Mutating a minibinder against a gp53-like domain

The target was a gp53-like domain-containing protein from Phascolarctobacterium faecium, and the sequence used here may be a single domain of it. The binding site lay mostly on its beta strands, with nearby loops at the edges.

Target sequence: MLLQSVSKQWGIKTEPYGLVTFPISFQTCFGVITHFNSDPTNYAETSSVTNFSNTDFYVVFYFNNSGSNAAGSQVFWVAIGNS

Starting minibinder, 94 residues: SSKIQKPPKDITQEQLAEAVKNAKSFDDAAKGVFKLLKKKKGDLSLEFLEEMELSKGFKVAIYLVYDKKGELVAFFFVMLDKKGKFSVKLLVRN

In silico complex, binder last:
């Protein structure tokens, strides 16, 4: 098996929504995974990628229980593609 | 070229959680996820890419999945929280 050349980029977004621009544009971005990295306060919270391209993506953050606790919230993201 | 853009239609979050709930390591968890993928998609290969710590006691490991032609058809990461609980996020090719 010949492995495809793969590059990854990752980061932390400190606001739970909005645009993330990749430090280096991909030739083809295959996808982005996000994880809401919050204080373990007993509430499940989610994030989702609503759009992505070779240069950026847009993330939306959802509160599963309450929308009022946003302090200290972060979204960890990983993008995979080739370059 | 197809893009890897979505959670799988045919693998639920509950199946992913079950596949890793008794895992003893990242590789053990990844094998559980890979078994689900092989069951649905046939002849695949699994590659470990990297492990990193995002914050104190929160770790992730990134895995790549290729088809028999060597094309990337899925990727996922296994997350390990401070309480020792594994969880998974998975994207697949359409």
């Amino acid at each position: 098996m010949l492995l495809q050349s793969v590059s990854k980029q990752w980061g932390i977004k400190t606001e739970p929504y909005g645009l993330v621009t990749f430090p280096i544009s991909f030739q083809t971005c295959f996808g982005v995974i996000t994880h809401f990295n919050s204080d373990p306060t007993n509430y499940a919270e989610t994030s989702s990628v609503t759009n992505f391209s070779n240069t950026d993506f847009y993330v939306v953050f959802y509160f599963n229980n309450s929308g009022s606790n946003a302090a200290g919230s972060q979204v960890f993201w990983v993008a995979i593609g080739n370059s | 070229s197809s893009k890897i853009q979505k959670p799988p239609k045919d693998i639920t979050q509950e199946q992913l959680a079950e596949a890793v709930k008794n895992a003893k390591s990242f590789d053990d968890a990844a094998k559980g996820v890979f078994k689900l993928l092989k069951k649905k998609k046939g002849d695949l290969s699994l590659e470990f890419l990297e492990e990193m710590e995002l914050s104190k006691g929160f770790k992730v490991a990134i895995y790549l999945v290729y088809d028999k032609k060597g094309e990337l058809v899925a990727f996922f990461f296994v997350m390990l929280d401070k309480k020792g609980k594994f969880s998974v996020k998975l994207l697949v090719r359409n």

The starting binder laid four strands across a largely hydrophobic surface that included the target's Ile33, Phe76, Val78 and Ile80, while its loops reached target Gln4, Phe30 and Phe52. A script chose the mutations, making each candidate from the running best. All structures were computed models and all binding outcomes were predictions drawn from them, with nothing measured.

Candidate 1. After K69N, predicted binding to the target was about the same. Binder position 69 sat in a loop, where neither lysine nor asparagine kept a steady contact with the target, so the positive charge appeared dispensable.

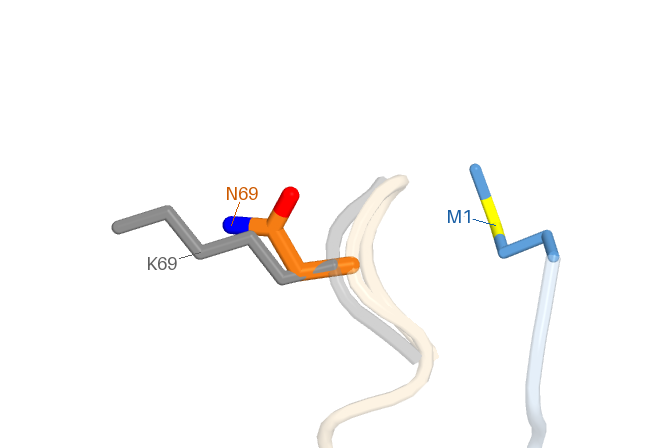
K69N beside target Met1, with the old side chain in gray, the new one in orange and the target in blue. Dashes in these pictures mark polar contacts in a single prediction; the description keeps to bonds found in a majority of the models.

Candidate 2. Grafting D67K onto the running best left its modeled grip essentially unchanged. The mutation reversed a charge in the same binder loop, but neither side chain engaged the target consistently, and there was no salt bridge across the interface to lose.

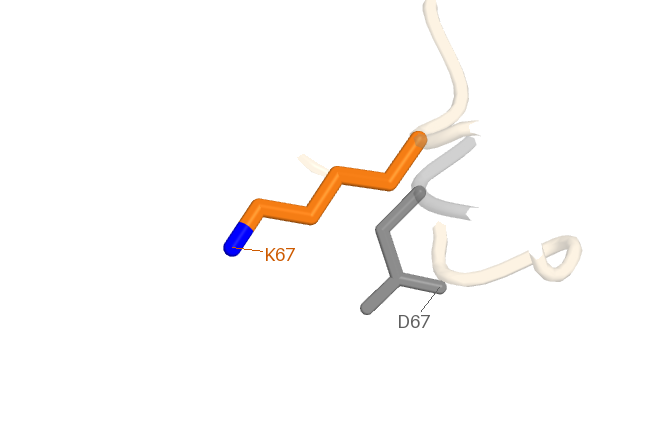
D67K, with no target residue close enough to draw.

Candidate 3. Once I4V was made, the predicted interaction was preserved. Near the binder's N terminus, Ile4 had rested against target Phe30 and shared a backbone hydrogen bond with it. Valine, one carbon smaller, leaned on target Phe52 instead, perhaps trading one aromatic partner for another at little cost.

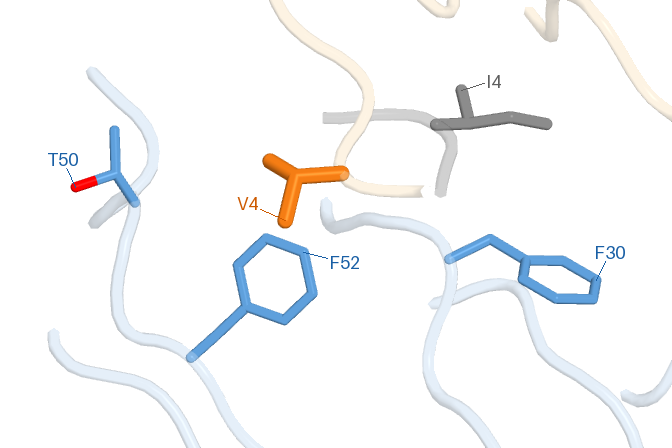
I4V with target Phe30, Thr50 and Phe52.

Candidate 4. Carrying F75Y, the binder was expected to attach less firmly. Phe75, on its third strand, nestled against target Gly31, Ile33 and Ile80. Tyrosine kept those contacts and added a hydrogen bond to the backbone of target Val32, a residue that binder Gln5 now touched too. Taking a hydroxyl out of water and into this greasy patch may have cost more than the bond repaid.

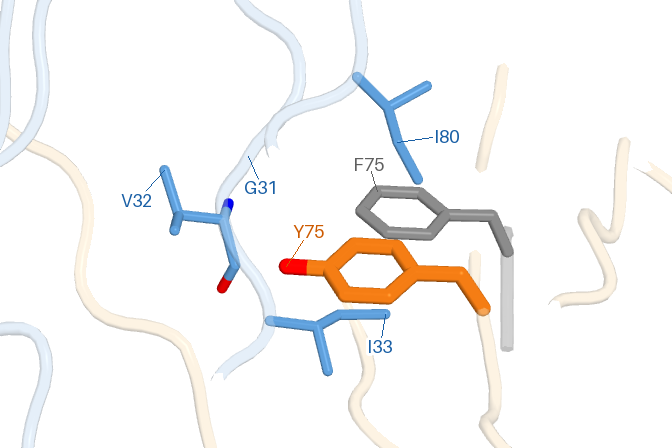
F75Y with target Gly31, Val32, Ile33 and Ile80.

Candidate 5. With Q5W, L64I, L72I and L91V on the binder, predicted affinity decreased. The original residues had touched target Phe52, Val6, Phe30 and Ile33, respectively. The mutant could not be placed reliably, leaving no new contacts to interpret. The bulky tryptophan or any of the three beta-branched replacements for leucine could have spoiled the fit.

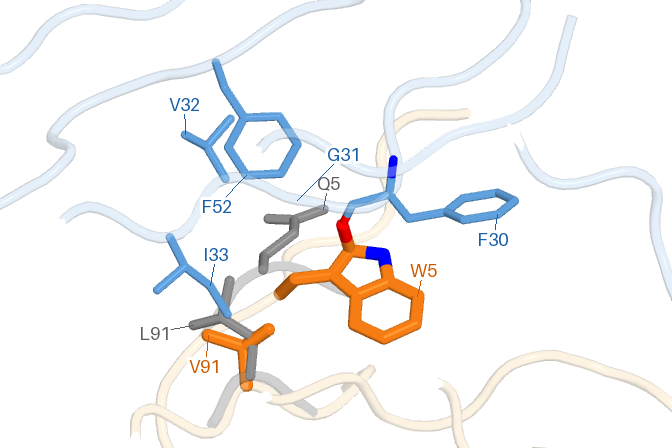
Q5W and L91V with target Phe30, Gly31, Val32, Ile33 and Phe52.

Candidate 6. After F75D, computed binding was reduced. No trustworthy pose emerged, so the aspartate's contacts were unknown. A short, charged side chain was probably a poor substitute for the ring that had covered target Gly31, Ile33 and Ile80, which offered no opposite charge.

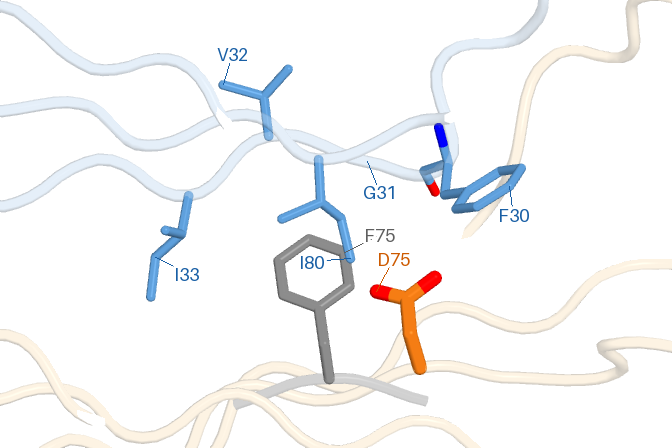
F75D with target Phe30, Gly31, Val32, Ile33 and Ile80.

Candidate 7. Adding D67N to the running best left its predicted grip much as it was. Like aspartate and lysine, asparagine found no lasting partner from this loop. Elsewhere, binder Leu54 picked up target Trp10, and target Phe76 exchanged binder Met52 and Val60 for Ser55, with no apparent net benefit.

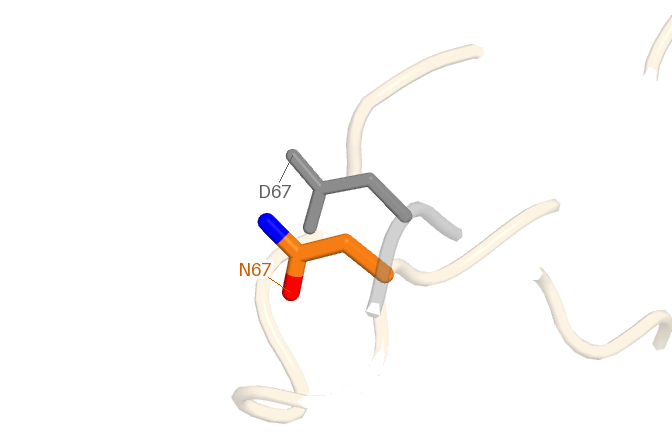
D67N, with no target residue near enough to show.

Candidate 8. Once E53D was made, the modeled interaction was strengthened. Neither glutamate nor the shorter aspartate at this first-strand position held a steady target contact, although binder Gly70 gained a backbone-to-backbone hydrogen bond with target Gln4. The local contacts did not explain the gain, which may have been indirect. E53D was carried forward in the new running best.

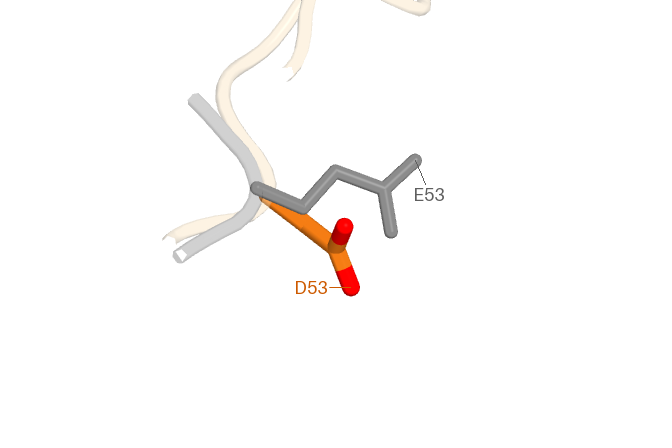
E53D, with no target residue within drawing distance.

Candidate 9. Carrying Q5N, the binder was predicted to attach about as firmly as the running best. The shorter amide in its N-terminal loop still lay against target Phe52, apparently serving as well as glutamine. Binder Phe77 meanwhile lost target Phe76 and Val78 and met His35.

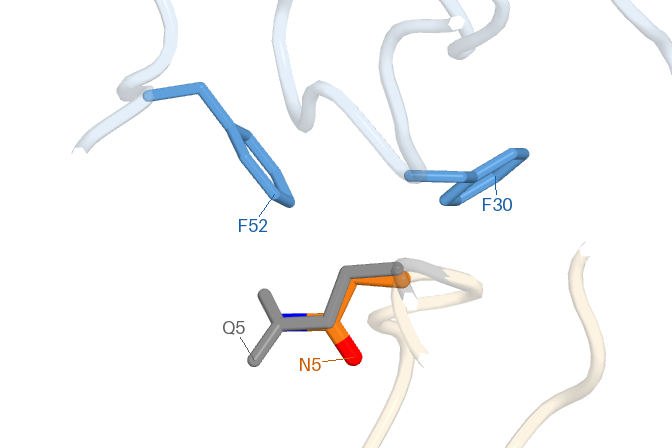
Q5N with target Phe30 and Phe52.

Candidate 10. With K89R on the binder, computed affinity roughly matched the running best. On the fourth strand, Lys89 had lain along target Ile33 and hydrogen-bonded to the backbone of target Thr34. Arginine, also long and positive, did both and reached target His35. Binder Phe58 gained target Asp39 and Pro40, but the extra contacts brought no evident advantage.

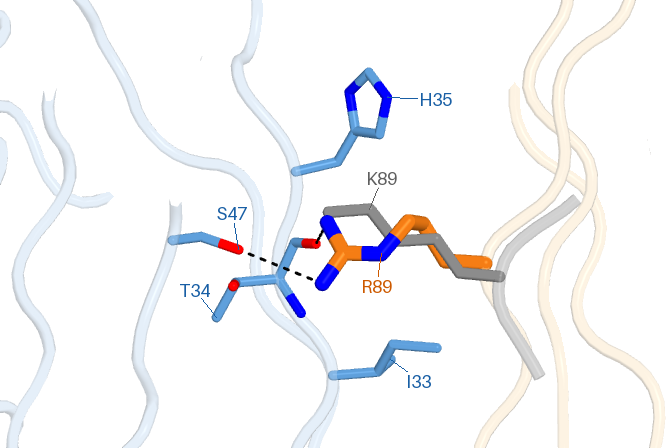
K89R with target Ile33, Thr34, His35 and Ser47.

Candidate 11. Grafting F77A onto the running best greatly improved its predicted grip. Phe77, on the binder's third strand, had pressed against target Ile33, Phe76 and Val78, whereas alanine touched only Ile33. On the first strand, binder Glu47 gained target Leu3 and binder Leu54 gained target Trp10. The large ring may have acted as a wedge, keeping the rest of the sheet from settling. F77A joined E53D in the running best.

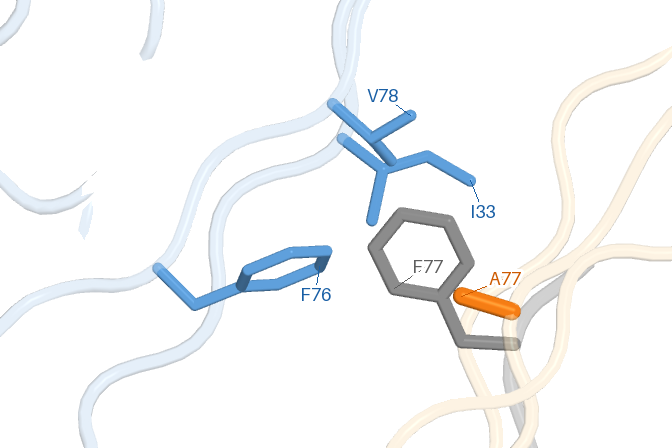
F77A with target Ile33, Phe76 and Val78.

Candidate 12. After E47N, L49F, V60M and K69Y, predicted binding was reduced. On the binder's first strand, Asn47 only grazed target Leu3, where glutamate had packed, while Phe49 added target Val6 and Ile80 to leucine's contact with Lys8. Binder Met60 kept valine's partner, target Phe76, and loop residue Tyr69 stayed peripheral. Binder Leu54 also lost target Trp10, so both contacts gained with F77A faded. That may have mattered, but no single mutation could be blamed.

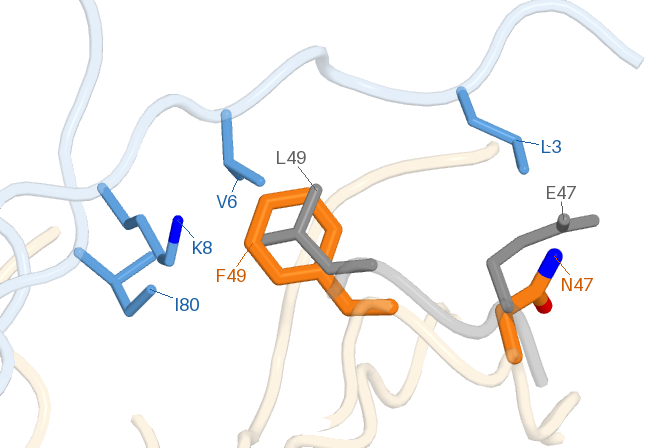
L49F and E47N with target Leu3, Val6, Lys8 and Ile80.

Candidate 13. Once D81S was made, the computed interaction stayed about level. Asp81, on the binder's third strand, had no regular partner, and serine merely brushed target Asp39. Any repulsion between the two aspartates was presumably too weak for its removal to matter.

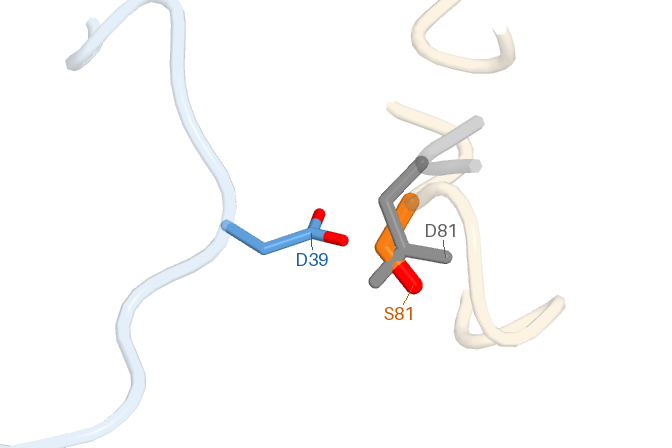
D81S with target Asp39.

Candidate 14. Carrying M52I, S55P, M79Y and S87T, the binder was expected to attach more firmly. On its first strand, Ile52 kept target Trp10 but gave up Phe76. Pro55 traded serine's hydrogen bond to target Gln74 for packing against target Ile12 and a hydrogen bond from its backbone to target Asn37. On the binder's third strand, Tyr79 retained methionine's contact with target His35 and added hydrogen bonds to target Asn37 and the Phe36 backbone. On the fourth, Thr87 hydrogen-bonded to His35, which serine had only skimmed. A better match to this polar stretch was a plausible cause, though no mutation was tested alone. All four entered the running best.

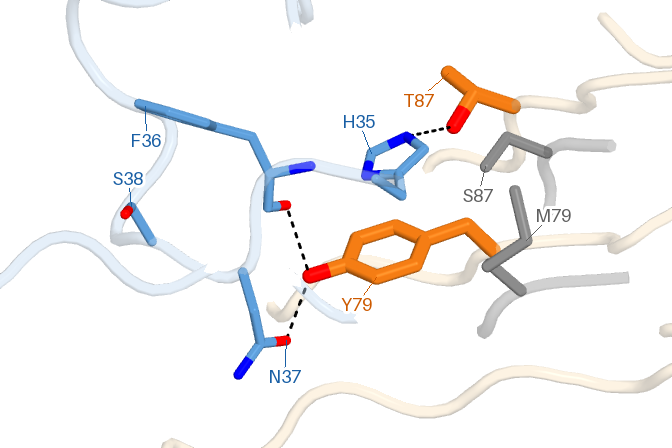
M79Y and S87T with target His35, Phe36, Asn37 and Ser38.

Candidate 15. With F75S on the binder, predicted affinity fell sharply. Serine hydrogen-bonded to the backbone of target Phe30 but lost the ring's contacts with target Gly31, Ile33 and Ile80. The binder shifted, its Leu49 leaving target Lys8 and its Ile52 leaving target Trp10. Together with the tyrosine and aspartate results, this suggested that position 75 needed bulk without a polar group.

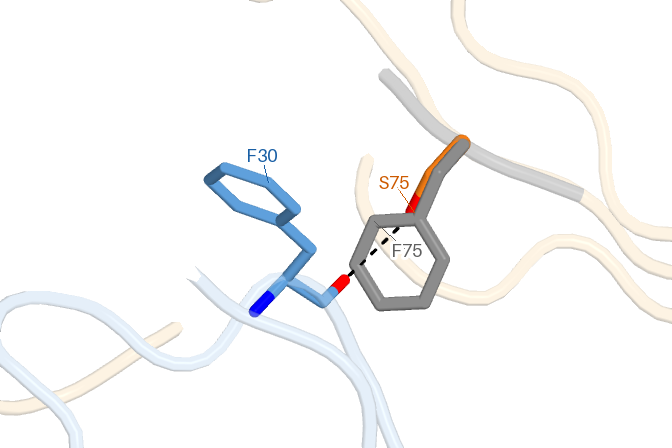
F75S with target Phe30, the old binder overlaid on the new pose.

Candidate 16. After S2Q, Q5S, L49W and G70S, modeled binding was reduced. Binder Gln5 had by now been touching target Val49 and Phe52 and hydrogen-bonding to the Val32 and Thr50 backbones; serine bonded to target Phe30 instead. Binder Ser70 lacked glycine's backbone bond to target Gln4, and binder Glu47 and Tyr66 let go of target Leu3. Trp49 still met target Lys8, while binder position 2 lost only faint contacts. Looser anchoring at the edges was a possible cause, but the four effects could not be separated.

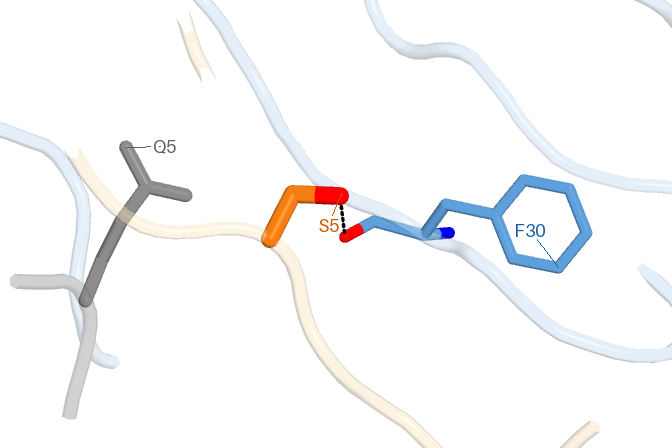
Q5S with target Phe30, the old binder superimposed on the new pose.

Candidate 17. Introducing K3M into the running best left its predicted grip about the same. Binder Lys3 had rested on target Phe52 and shared a backbone hydrogen bond with it. Methionine lay against target Phe30 instead, where binder Gln5 gained a backbone bond. As with I4V, the N-terminal loop seemed to have more than one workable arrangement.

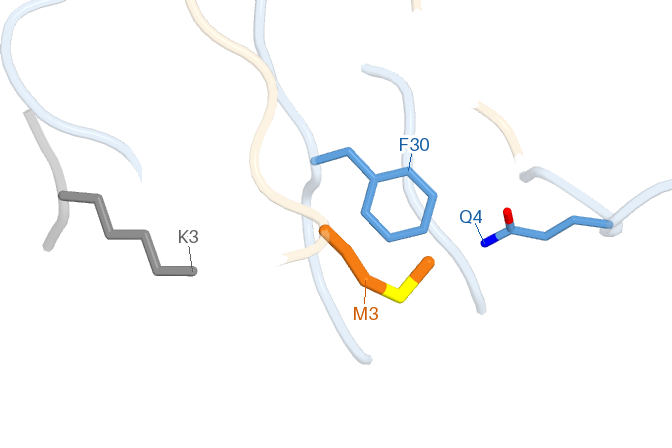
K3M with target Gln4 and Phe30, the old binder overlaid on the new pose.

Candidate 18. Once S2N, Q5N, Y79M and R93P were made, the predicted interaction was preserved. In the binder's loops, Asn2 remained marginal, Asn5 kept only the hydrogen bond to target Val32, and Pro93 took over arginine's contact with target Phe30. Restoring binder Met79 kept the packing against target His35 but removed tyrosine's hydrogen bonds, and binder Thr87 lost its bond too. Either those bonds were dispensable or new ones compensated, such as the backbone bond between binder Asn94 and target Phe30.

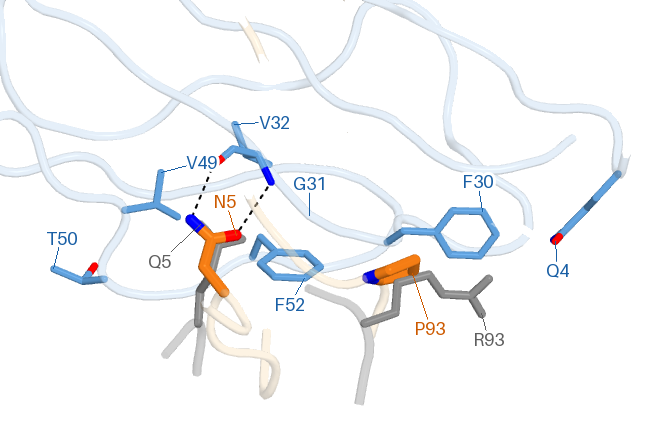
Q5N and R93P with target residues including Phe30, Val32, Val49, Thr50 and Phe52.

Candidate 19. Carrying K83H, the binder was expected to attach with about equal firmness. Its loop residue Lys83 had no consistent partner, and histidine only grazed target Asp39 and Thr41, probably too lightly to matter. Binder Lys56 lost its contact with target Gln74 at no evident cost.

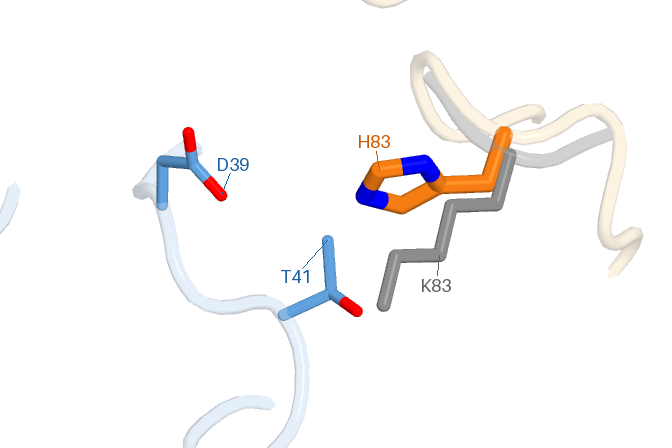
K83H with target Asp39 and Thr41.

The best design overall was candidate 14, which carried M52I, E53D, S55P, F77A, M79Y and S87T. It was predicted to bind far better than the starting design, and its interface was modeled with confidence.

Final sequence: SSKIQKPPKDITQEQLAEAVKNAKSFDDAAKGVFKLLKKKKGDLSLEFLEEIDLPKGFKVAIYLVYDKKGELVAFFAVYLDKKGKFTVKLLVRN

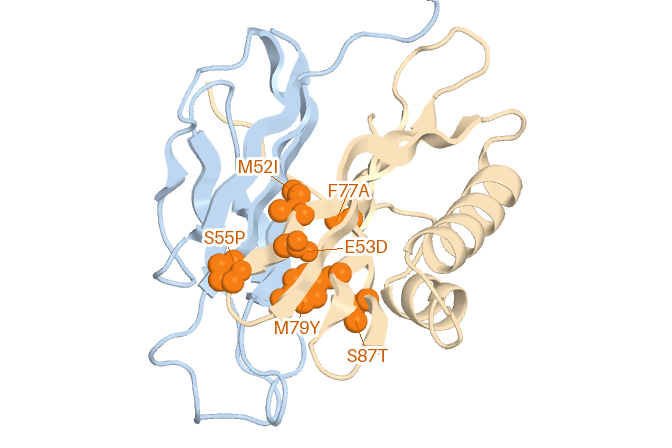
The whole final complex, with the target in pale blue, the binder in pale orange and the side chains that differ from the start as orange spheres.

Against this target, the predictions favored a hydrophobic sheet with bulk in particular places. Binder position 75 did best as phenylalanine, over target Gly31, Ile33 and Ile80, while position 77 did far better as alanine than as phenylalanine. Around them, the binder's aliphatic Ile52, Leu54, Val60, Ile62, Leu64 and Leu91 covered target Trp10, Phe76, Val78, Val6 and Ile33, although none was tested alone.

Polar contacts ringed that core in the favored design. Binder Glu50 and Lys82 formed salt bridges with target Lys8 and Asp39, respectively, and binder Gly70 paired with the backbone of target Gln4. A long, positive side chain at binder position 89 reached the backbone of target Thr34. The predictions also preferred aspartate at binder position 53, for unclear reasons, and Ile52, Pro55, Tyr79 and Thr87 as a set, the last three engaging target His35 to Asn37.

Single mutations in the binder's loops made little predicted difference. What the predictions most clearly advised against was a polar or charged side chain at position 75, even tyrosine, and a large ring at 77. Aromatics at 49 and the loss of Gly70 also deserved caution, though they appeared only alongside other mutations.